# Design review: a nanobody against a mycobacterial cyclase/dehydrase

The target is a cyclase/dehydrase from Mycobacteriaceae, and the sequence shown may be one domain of it.

Target sequence: MAVFSRARTIPAGTERIWELLGDVGALSSWARLVDHSCVLTTGPHGDLIGTTRRVQIGRTTLVERITEFDPPRALSYQICGLPPQLGNVVNRWVLSPTAGGTVVTLTTTVESGPGVLRRAAAALAARMPARRSAVLLDDLADRITEECHV

Starting nanobody: QVQLQESGGGLVQAGSSLRLACAATGSISSAYQLGWYRQAPGKQRGMVAIIFRGGSTIYADSVKGRFTISRDNAKNTVYLQMNSLKPEDTATYYCHAMIWDGSSYNRYADSYWGQGTQVTVSS

Predicted structure:
């Protein structure tokens, strides 16, 4: 299992950050890596757990399933459509209020299958999801900061 | 403590329109999402429409182009405009809200449901 974590302090309350993050179908409105995003399916409950979204990054189509939706504090989703040697990939966002804003932590977890070669390949391949996570966090912070200056 | 009350249901002929309203006893301006769900007898409850705080909407495929969700924060009300109604739209319609009351740093948004309003569409 590989775990990568990044955090930034954003000068906004959790509710304003959640307006972007919790609108799960509108990821492409702030994430510059994402060419298109939309909600595919939703569950019968209002908590969005089990909801799936399509995320298009260049030629790559990802389907992400919401596994945690606790506004305004936490969002988790499983990422499908990645190479199978990556195994199970999960992103978790946590918003922690502070006196001057919000600490936003994005954690990427990659669970590899058994075997030394599979674990080694997954560790190398996990660098791409981790880099994408850092870009997503920077894009979120930049979008909030741009709104403050306008 | 938010209470939601639906209104506007009834019996109509296929092809007719109805407008559902959901009145809240508390402010909905801080709601992260407001939505309509429906349940027909013998079926699981399903999403019909959701409106997010920022104004984005999503719809079930079966209602796209016919139904429109909207919100009026000043009246603390969410609406569902239902056009071109079909017999398969027959269900109890439930209003839903996820609202953070803003009074506590570490609290989750709470989920609130209305009691439901019946919509029956005859052929």
């Amino acid at each position: 299992m590989a775990v990568f974590s990044r955090a930034r302090t954003i000068p906004a309350g959790t509710e304003r950050i959640w307006e972007l993050l919790g609108d799960v179908g509108a990821l492409s409105s702030w994430a510059r890596l994402v060419d298109h995003s939309c909600v595919l399916t939703t569950g019968p409950h209002g908590d969005l757990i089990g909801t799936t979204r399509r995320v298009q990054i260049g030629r790559t189509t990802l389907v992400e399933r919401i596994t945690e939706f606790d506004p305004p504090r936490a969002l988790s989703y499983q990422i499908c459509g990645l190479p199978p040697q990556l195994g199970n990939v999960v992103n978790r966002w946590v918003l922690s209020p502070t006196a001057g804003g919000t600490v936003v932590t994005l954690t990427t977890t990659v669970e590899s299958g058994p075997g030394v070669l599979r674990r080694a390949a997954a560790a190398l391949a996990a660098r791409m999801p981790a880099r994408r996570s850092a870009v997503l966090l920077d894009d979120l912070a930049d979008r909030i900061t741009e709104e403050c200056h306008v | 403590q938010v209470q939601l009350q639906e209104s506007g249901g009834g019996l109509v002929q296929a092809g007719s329109s109805l407008r559902l309203a959901c009145a809240a006893t508390g402010s909905i301006s801080s709601a992260y999402q407001l939505g309509w769900y429906r349940q027909a007898p013998g079926k699981q409850r399903g999403m019909v429409a959701i409106i997010f705080r920022g104004g984005s909407t999503i719809y079930a495929d079966s209602v796209k182009g016919r139904f429109t969700i909207s919100r009026d924060n000043a009246k603390n009300t969410v609406y569902l405009q239902m056009n071109s109604l079909k017999p398969e739209d027959t269900a109890t319609y439930y209003c839903h809200a996820m609202i953070w009351d803003g009074s506590s740093y570490n609290r989750y948004a709470d989920s609130y449901w209305g009691q439901g309003t019946q919509v029956t569409v005859s052929s």

The structures and the changes in binding described here were all computed, none measured; residues are numbered sequentially along each chain.

1. The first step made the mutation F52->M in CDR2 of the nanobody. It was a much poorer predicted binder than the parent sequence, here the starting design, and was dropped. F52 had packed against D23 and L48 of the target. With M52 the model gave no placement firm enough to compare contacts. Methionine is greasy too, but it has no aromatic ring, and that loss may be what mattered.

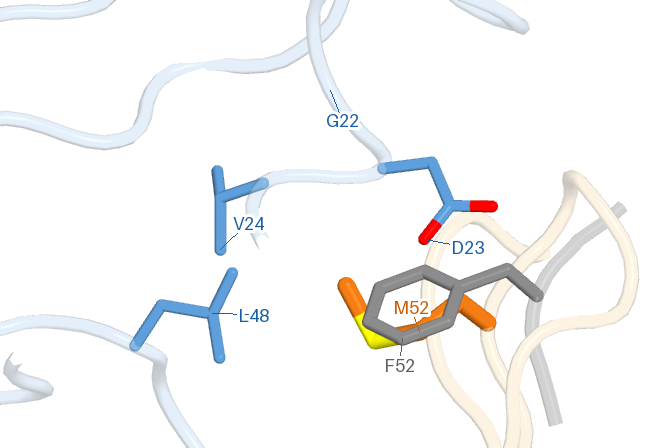
F52->M, with the old side chain in gray, the new one in orange and target residues including D23 and L48 in blue. Only one of the repeated predictions is pictured each time, with dashes for its possible hydrogen bonds; some don't hold up in repeat predictions, and the text doesn't count them.

2. I58->Y, also in CDR2, was predicted to impair binding severely, so the parent sequence stayed as it was. I58 had rested on V39, a strand residue of the target. The model could not place the variant reliably, so the fate of that contact is unknown. Tyrosine is much larger than isoleucine and carries a polar hydroxyl, and the space beside V39 probably did not suit it.

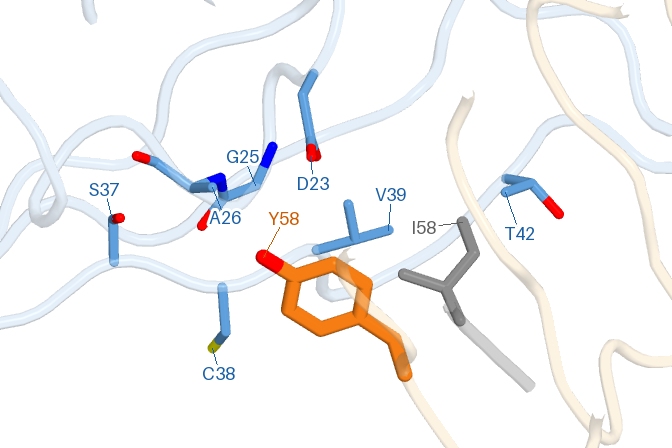
I58->Y beside target residues including V39, D23 and T42.

3. F52->I returned to the CDR2 position of the first step. Predicted affinity was again far lower, and the mutation was not kept. The parent's F52 lay against the target's D23 and L48, whereas I52 came without a dependable pose. Isoleucine is hydrophobic but smaller than phenylalanine and not aromatic, which again suggests that greasiness alone is not enough here.

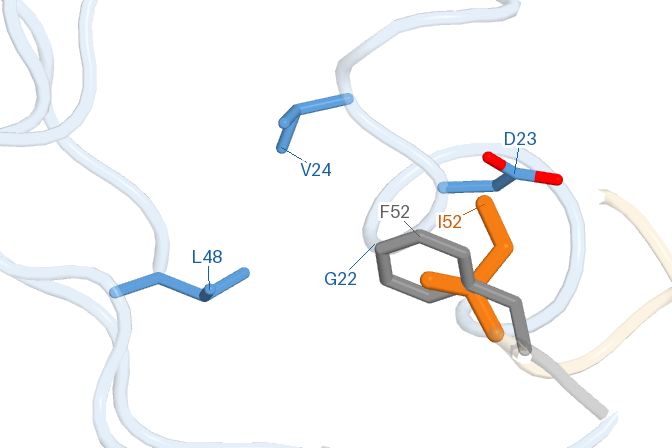
F52->I, with the variant laid onto the earlier design's pose, near target residues D23 and L48.

4. S56->N changed a small polar residue in CDR2 into a somewhat larger one. It was a far poorer predicted binder, and S56 was retained. In the parent sequence S56 hydrogen-bonded to the target's D23. Asparagine can also form hydrogen bonds, so lost polarity is an unlikely cause. Its extra size may be the problem, though without a credible pose this stays a guess.

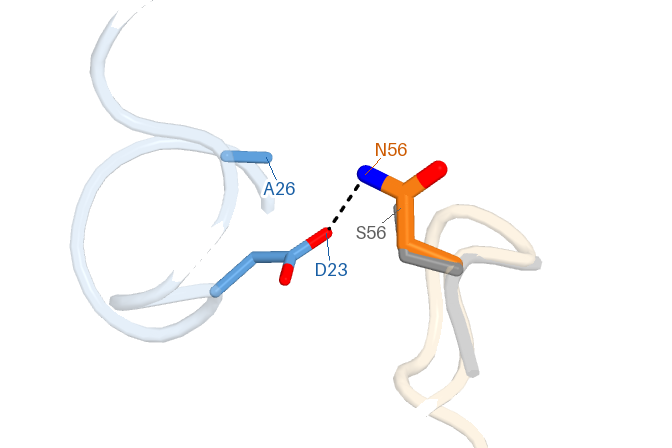
S56->N near target residues D23 and A26.

5. N106->Y, in CDR3, was predicted to impair binding by a wide margin and was not carried forward. N106 had made only marginal contact with the target's R73, so there was little interaction to lose. Tyrosine brought an aromatic ring and much more bulk, but the model found no convincing placement for it. The contacts do not explain the size of the drop.

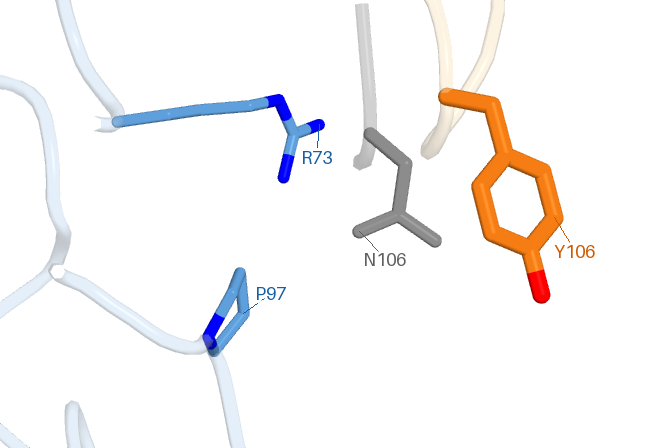
N106->Y near target residues R73 and P97.

6. Y108->R, in CDR3, was a far better predicted binder and became part of the new parent sequence. Y108 had packed on D70 and R73 of the target. R108 stayed against D70 and formed a salt bridge with it, although its positive charge also sat near that of R73. M98 of the binder lost its contact with the target's F69. The new charge pairing with D70 probably outweighed these costs.

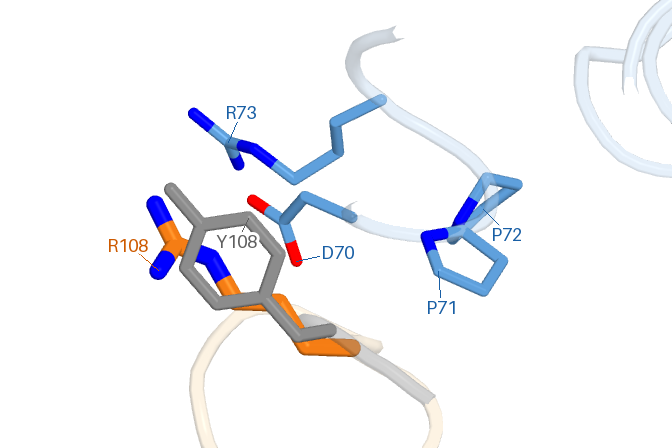
Y108->R near target residues D70 and R73, with P71 and P72 also drawn.

7. I50->A, in CDR2, was tested on the parent sequence now carrying R108. Predicted affinity fell sharply, and I50 stayed. This residue had only grazed the target's L48, so its direct contribution looked small. Alanine removes most of the hydrophobic side chain, which may have disturbed the binder's own packing, but with no reliable pose the contacts cannot confirm that.

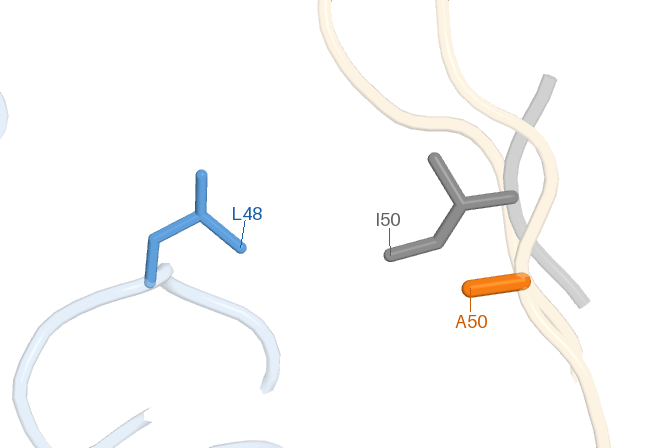
I50->A near target residue L48.

8. M98->Q, in CDR3, replaced a hydrophobic side chain with a polar one. It was predicted to impair binding heavily and was rejected. M98 had packed on D47 and P71 of the target; Q98 kept P71 but lost D47. The binder's W100 gained contacts with the target's E15 and P72, yet these did not rescue the design. Glutamine's polarity is a plausible reason, since it suits a nonpolar neighbor such as P71 less well.

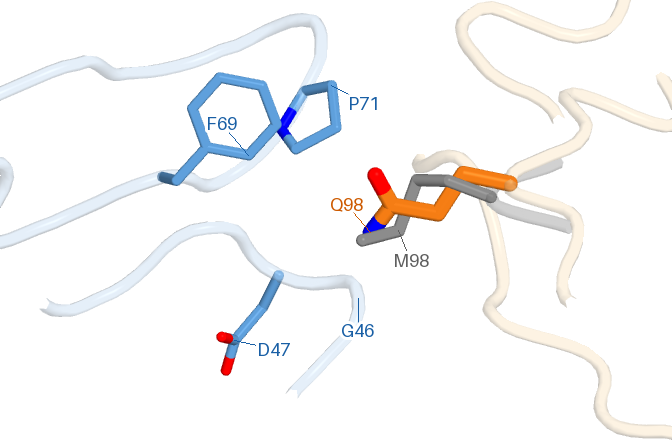
M98->Q near target residues D47, F69 and P71.

9. Y32->G, in CDR1, was a poorer predicted binder, and the parent sequence kept Y32. That tyrosine had covered E15, W18, P71 and P72 of the target, and glycine held no stable contact with any of them. The binder's W100 moved onto W18, P71 and P72, partly filling the gap. Even so, R53 lost its salt bridge with the target's E15, and A109 lost its backbone hydrogen bond with P71. Removing the aromatic side chain probably left too little hydrophobic cover.

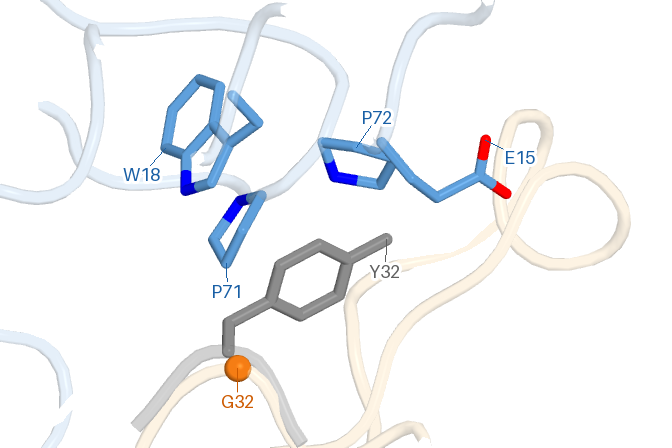
Y32->G near target residues E15, W18, P71 and P72.

10. A109->F, in CDR3, put a large aromatic ring in place of a small side chain. The result was a much poorer predicted binder, so A109 remained. F109 reached E15, W18, P71 and P72 of the target, but the backbone hydrogen bond between position 109 and P71 disappeared. The binder's Y32 gave up E15, P71 and P72 and turned to E19 and G22. The added bulk appears to have displaced existing contacts rather than supplementing them.

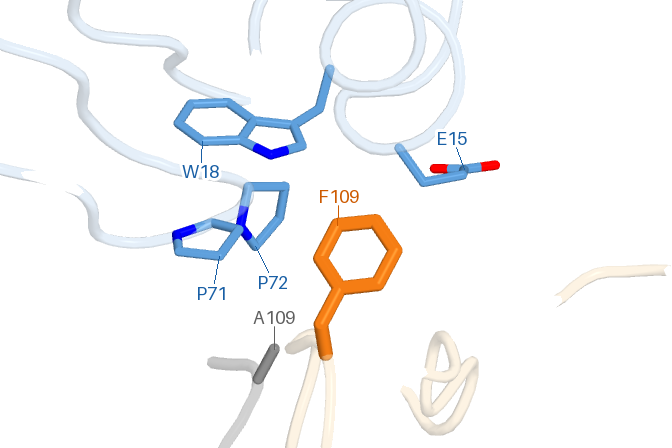
A109->F near target residues E15, W18, P71 and P72.

11. S56->H placed a bulkier polar ring at the CDR2 position already tested with asparagine. Predicted affinity was lower, and the parent sequence was unchanged. H56 preserved the hydrogen bond to the target's D23 and added packing on D23, G25 and A26, while the binder's W100 gained E15. More contact therefore did not mean better predicted binding. As with asparagine, the larger side chain may be a poor fit.

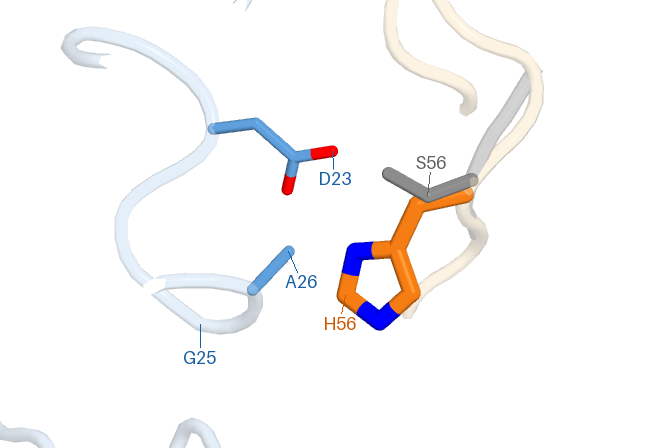
S56->H near target residues D23, G25 and A26.

12. I58->M, in CDR2, exchanged one hydrophobic residue for a longer, more flexible one. It was predicted to impair binding strongly and was set aside. M58 still packed on the target's V39, and the binder's M98 and W100 gained contacts with F69, E15 and P72. F52, however, lost L48. That single loss hardly accounts for so large a drop, so the contacts leave the result mostly unexplained.

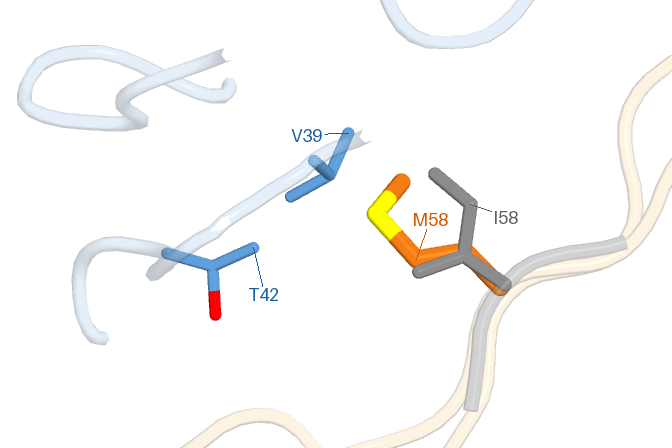
I58->M near target residues V39 and T42.

13. R53->T, in CDR2, left predicted affinity about the same, and the parent sequence kept R53. The arginine had formed salt bridges with E15 and E19 of the target; the uncharged T53 kept only its packing on E19. W100 of the binder gained E15, W18 and P71, while Y32 lost E15 and P72 and M98 lost D47. The new tryptophan contacts may have offset the lost charge pairing.

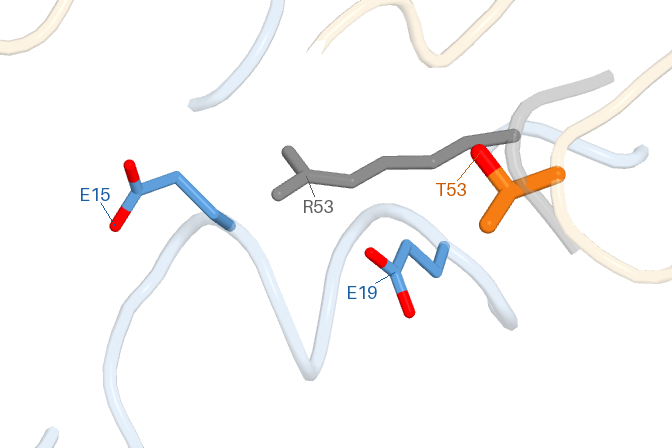
R53->T near target residues E15 and E19.

14. F52->R put a positive charge where the parent sequence had an aromatic ring in CDR2. It was a far poorer predicted binder and was discarded. F52 had packed on G22, D23 and L48 of the target, and no trustworthy pose emerged for R52. The acidic D23 nearby might seem to invite arginine, but any such attraction evidently did not make up for the lost ring.

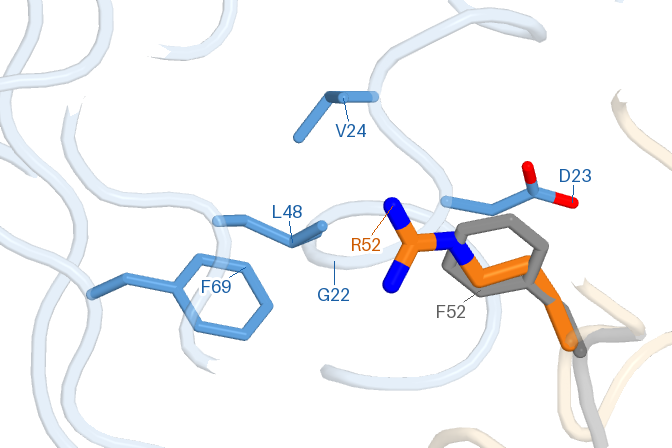
F52->R, with the variant laid onto the earlier design's pose, near target residues G22, D23 and L48.

15. S56->M replaced the small CDR2 serine with a long hydrophobic side chain. The change was predicted to impair binding severely, and S56 stayed in place. Methionine's side chain cannot reproduce serine's hydrogen bond to the target's D23, and it is also considerably larger. Either difference could matter, and the lack of a dependable pose prevents a choice between them.

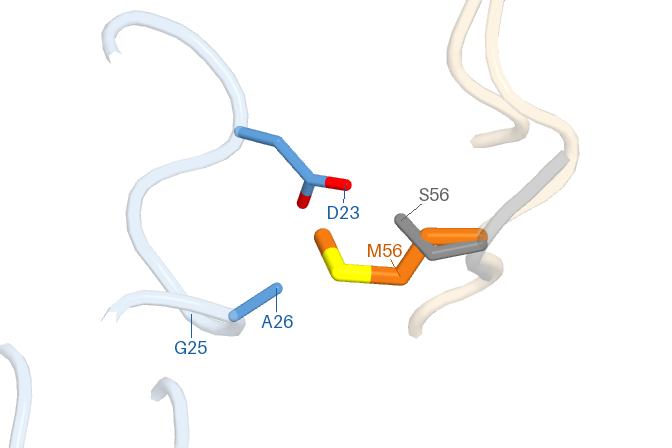
S56->M, with the variant laid onto the earlier design's pose, near target residues D23, G25 and A26.

16. Y32->F, in CDR1, removed only the tyrosine's hydroxyl. It was a better predicted binder and joined Y108->R in the new parent sequence. F32 kept W18 and P71 of the target, gained E19, and gave up E15 and P72. W100 of the binder picked up E15 and W18, and M98 regained F69, although Q33 lost L48, R53 lost its salt bridge with E15 and M98 lost D47. A less polar ring probably suits the surface around W18 and P71.

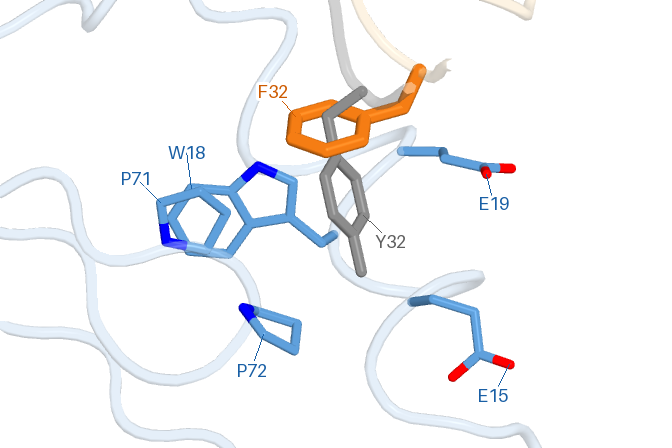
Y32->F near target residues W18, E19 and P71, with E15 and P72 also drawn.

17. A109->P, in CDR3, was a much poorer predicted binder than the parent sequence, which kept A109. P109 still packed on the target's P71 but lost the backbone hydrogen bond to it. Proline has no backbone N–H to offer, a likely reason for the loss. Nearby, M98 lost F69, R107 lost P72 and W113 lost H45, while Y37 gained H45.

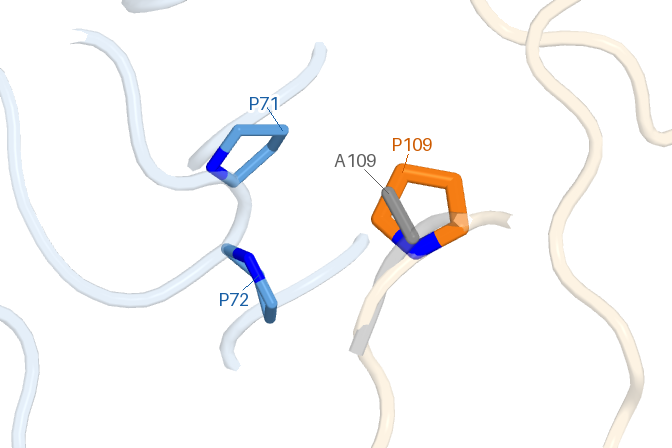
A109->P near target residues P71 and P72.

The best design overall carries Y32->F/Y108->R and is predicted to bind far better than the starting nanobody. Whether it binds in reality is unknown.

Final sequence: QVQLQESGGGLVQAGSSLRLACAATGSISSAFQLGWYRQAPGKQRGMVAIIFRGGSTIYADSVKGRFTISRDNAKNTVYLQMNSLKPEDTATYYCHAMIWDGSSYNRRADSYWGQGTQVTVSS

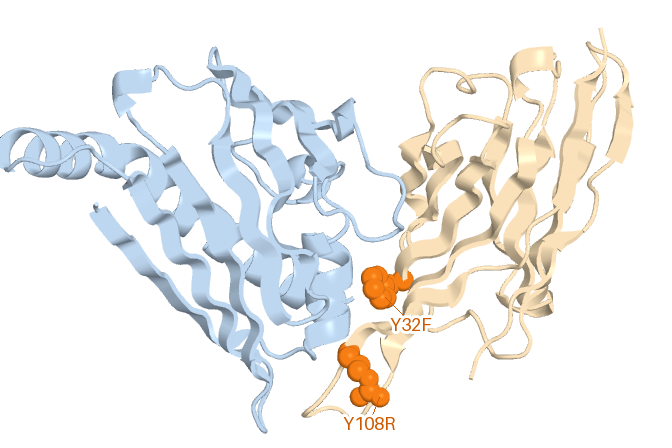
The whole final complex, with the target in pale blue, the binder in pale orange and the side chains that differ from the start as orange spheres.

What the predictions favor for this target is an aromatic, hydrophobic center with well-placed polar contacts around it. Position 32 needs an aromatic ring over the target's W18 and P71, with phenylalanine preferred to tyrosine and glycine too small. Position 52 also favors phenylalanine, since methionine, isoleucine and arginine all fared far worse. Isoleucine is the safest choice at 58, beside V39, and at 50, though the reasons there are less clear. At 98, methionine is favored over glutamine near F69 and P71.

Position 56 is best left as serine, facing D23; every larger replacement lowered predicted affinity, even one that kept the hydrogen bond. Position 109 favors alanine, whose backbone bonds to P71, and both phenylalanine and proline cost that bond. Arginine at 108 was a large predicted gain, plausibly through D70, but that salt bridge is not among the main contacts of the final model, so the explanation is tentative. Arginine at 53 pairs with E19 in the final model, yet threonine did about as well, so this position looks tolerant. The changes to avoid are extra bulk at 56, 106 and 109, loss of the aromatic ring at 32 or 52, and the assumption that more contacts mean stronger predicted binding.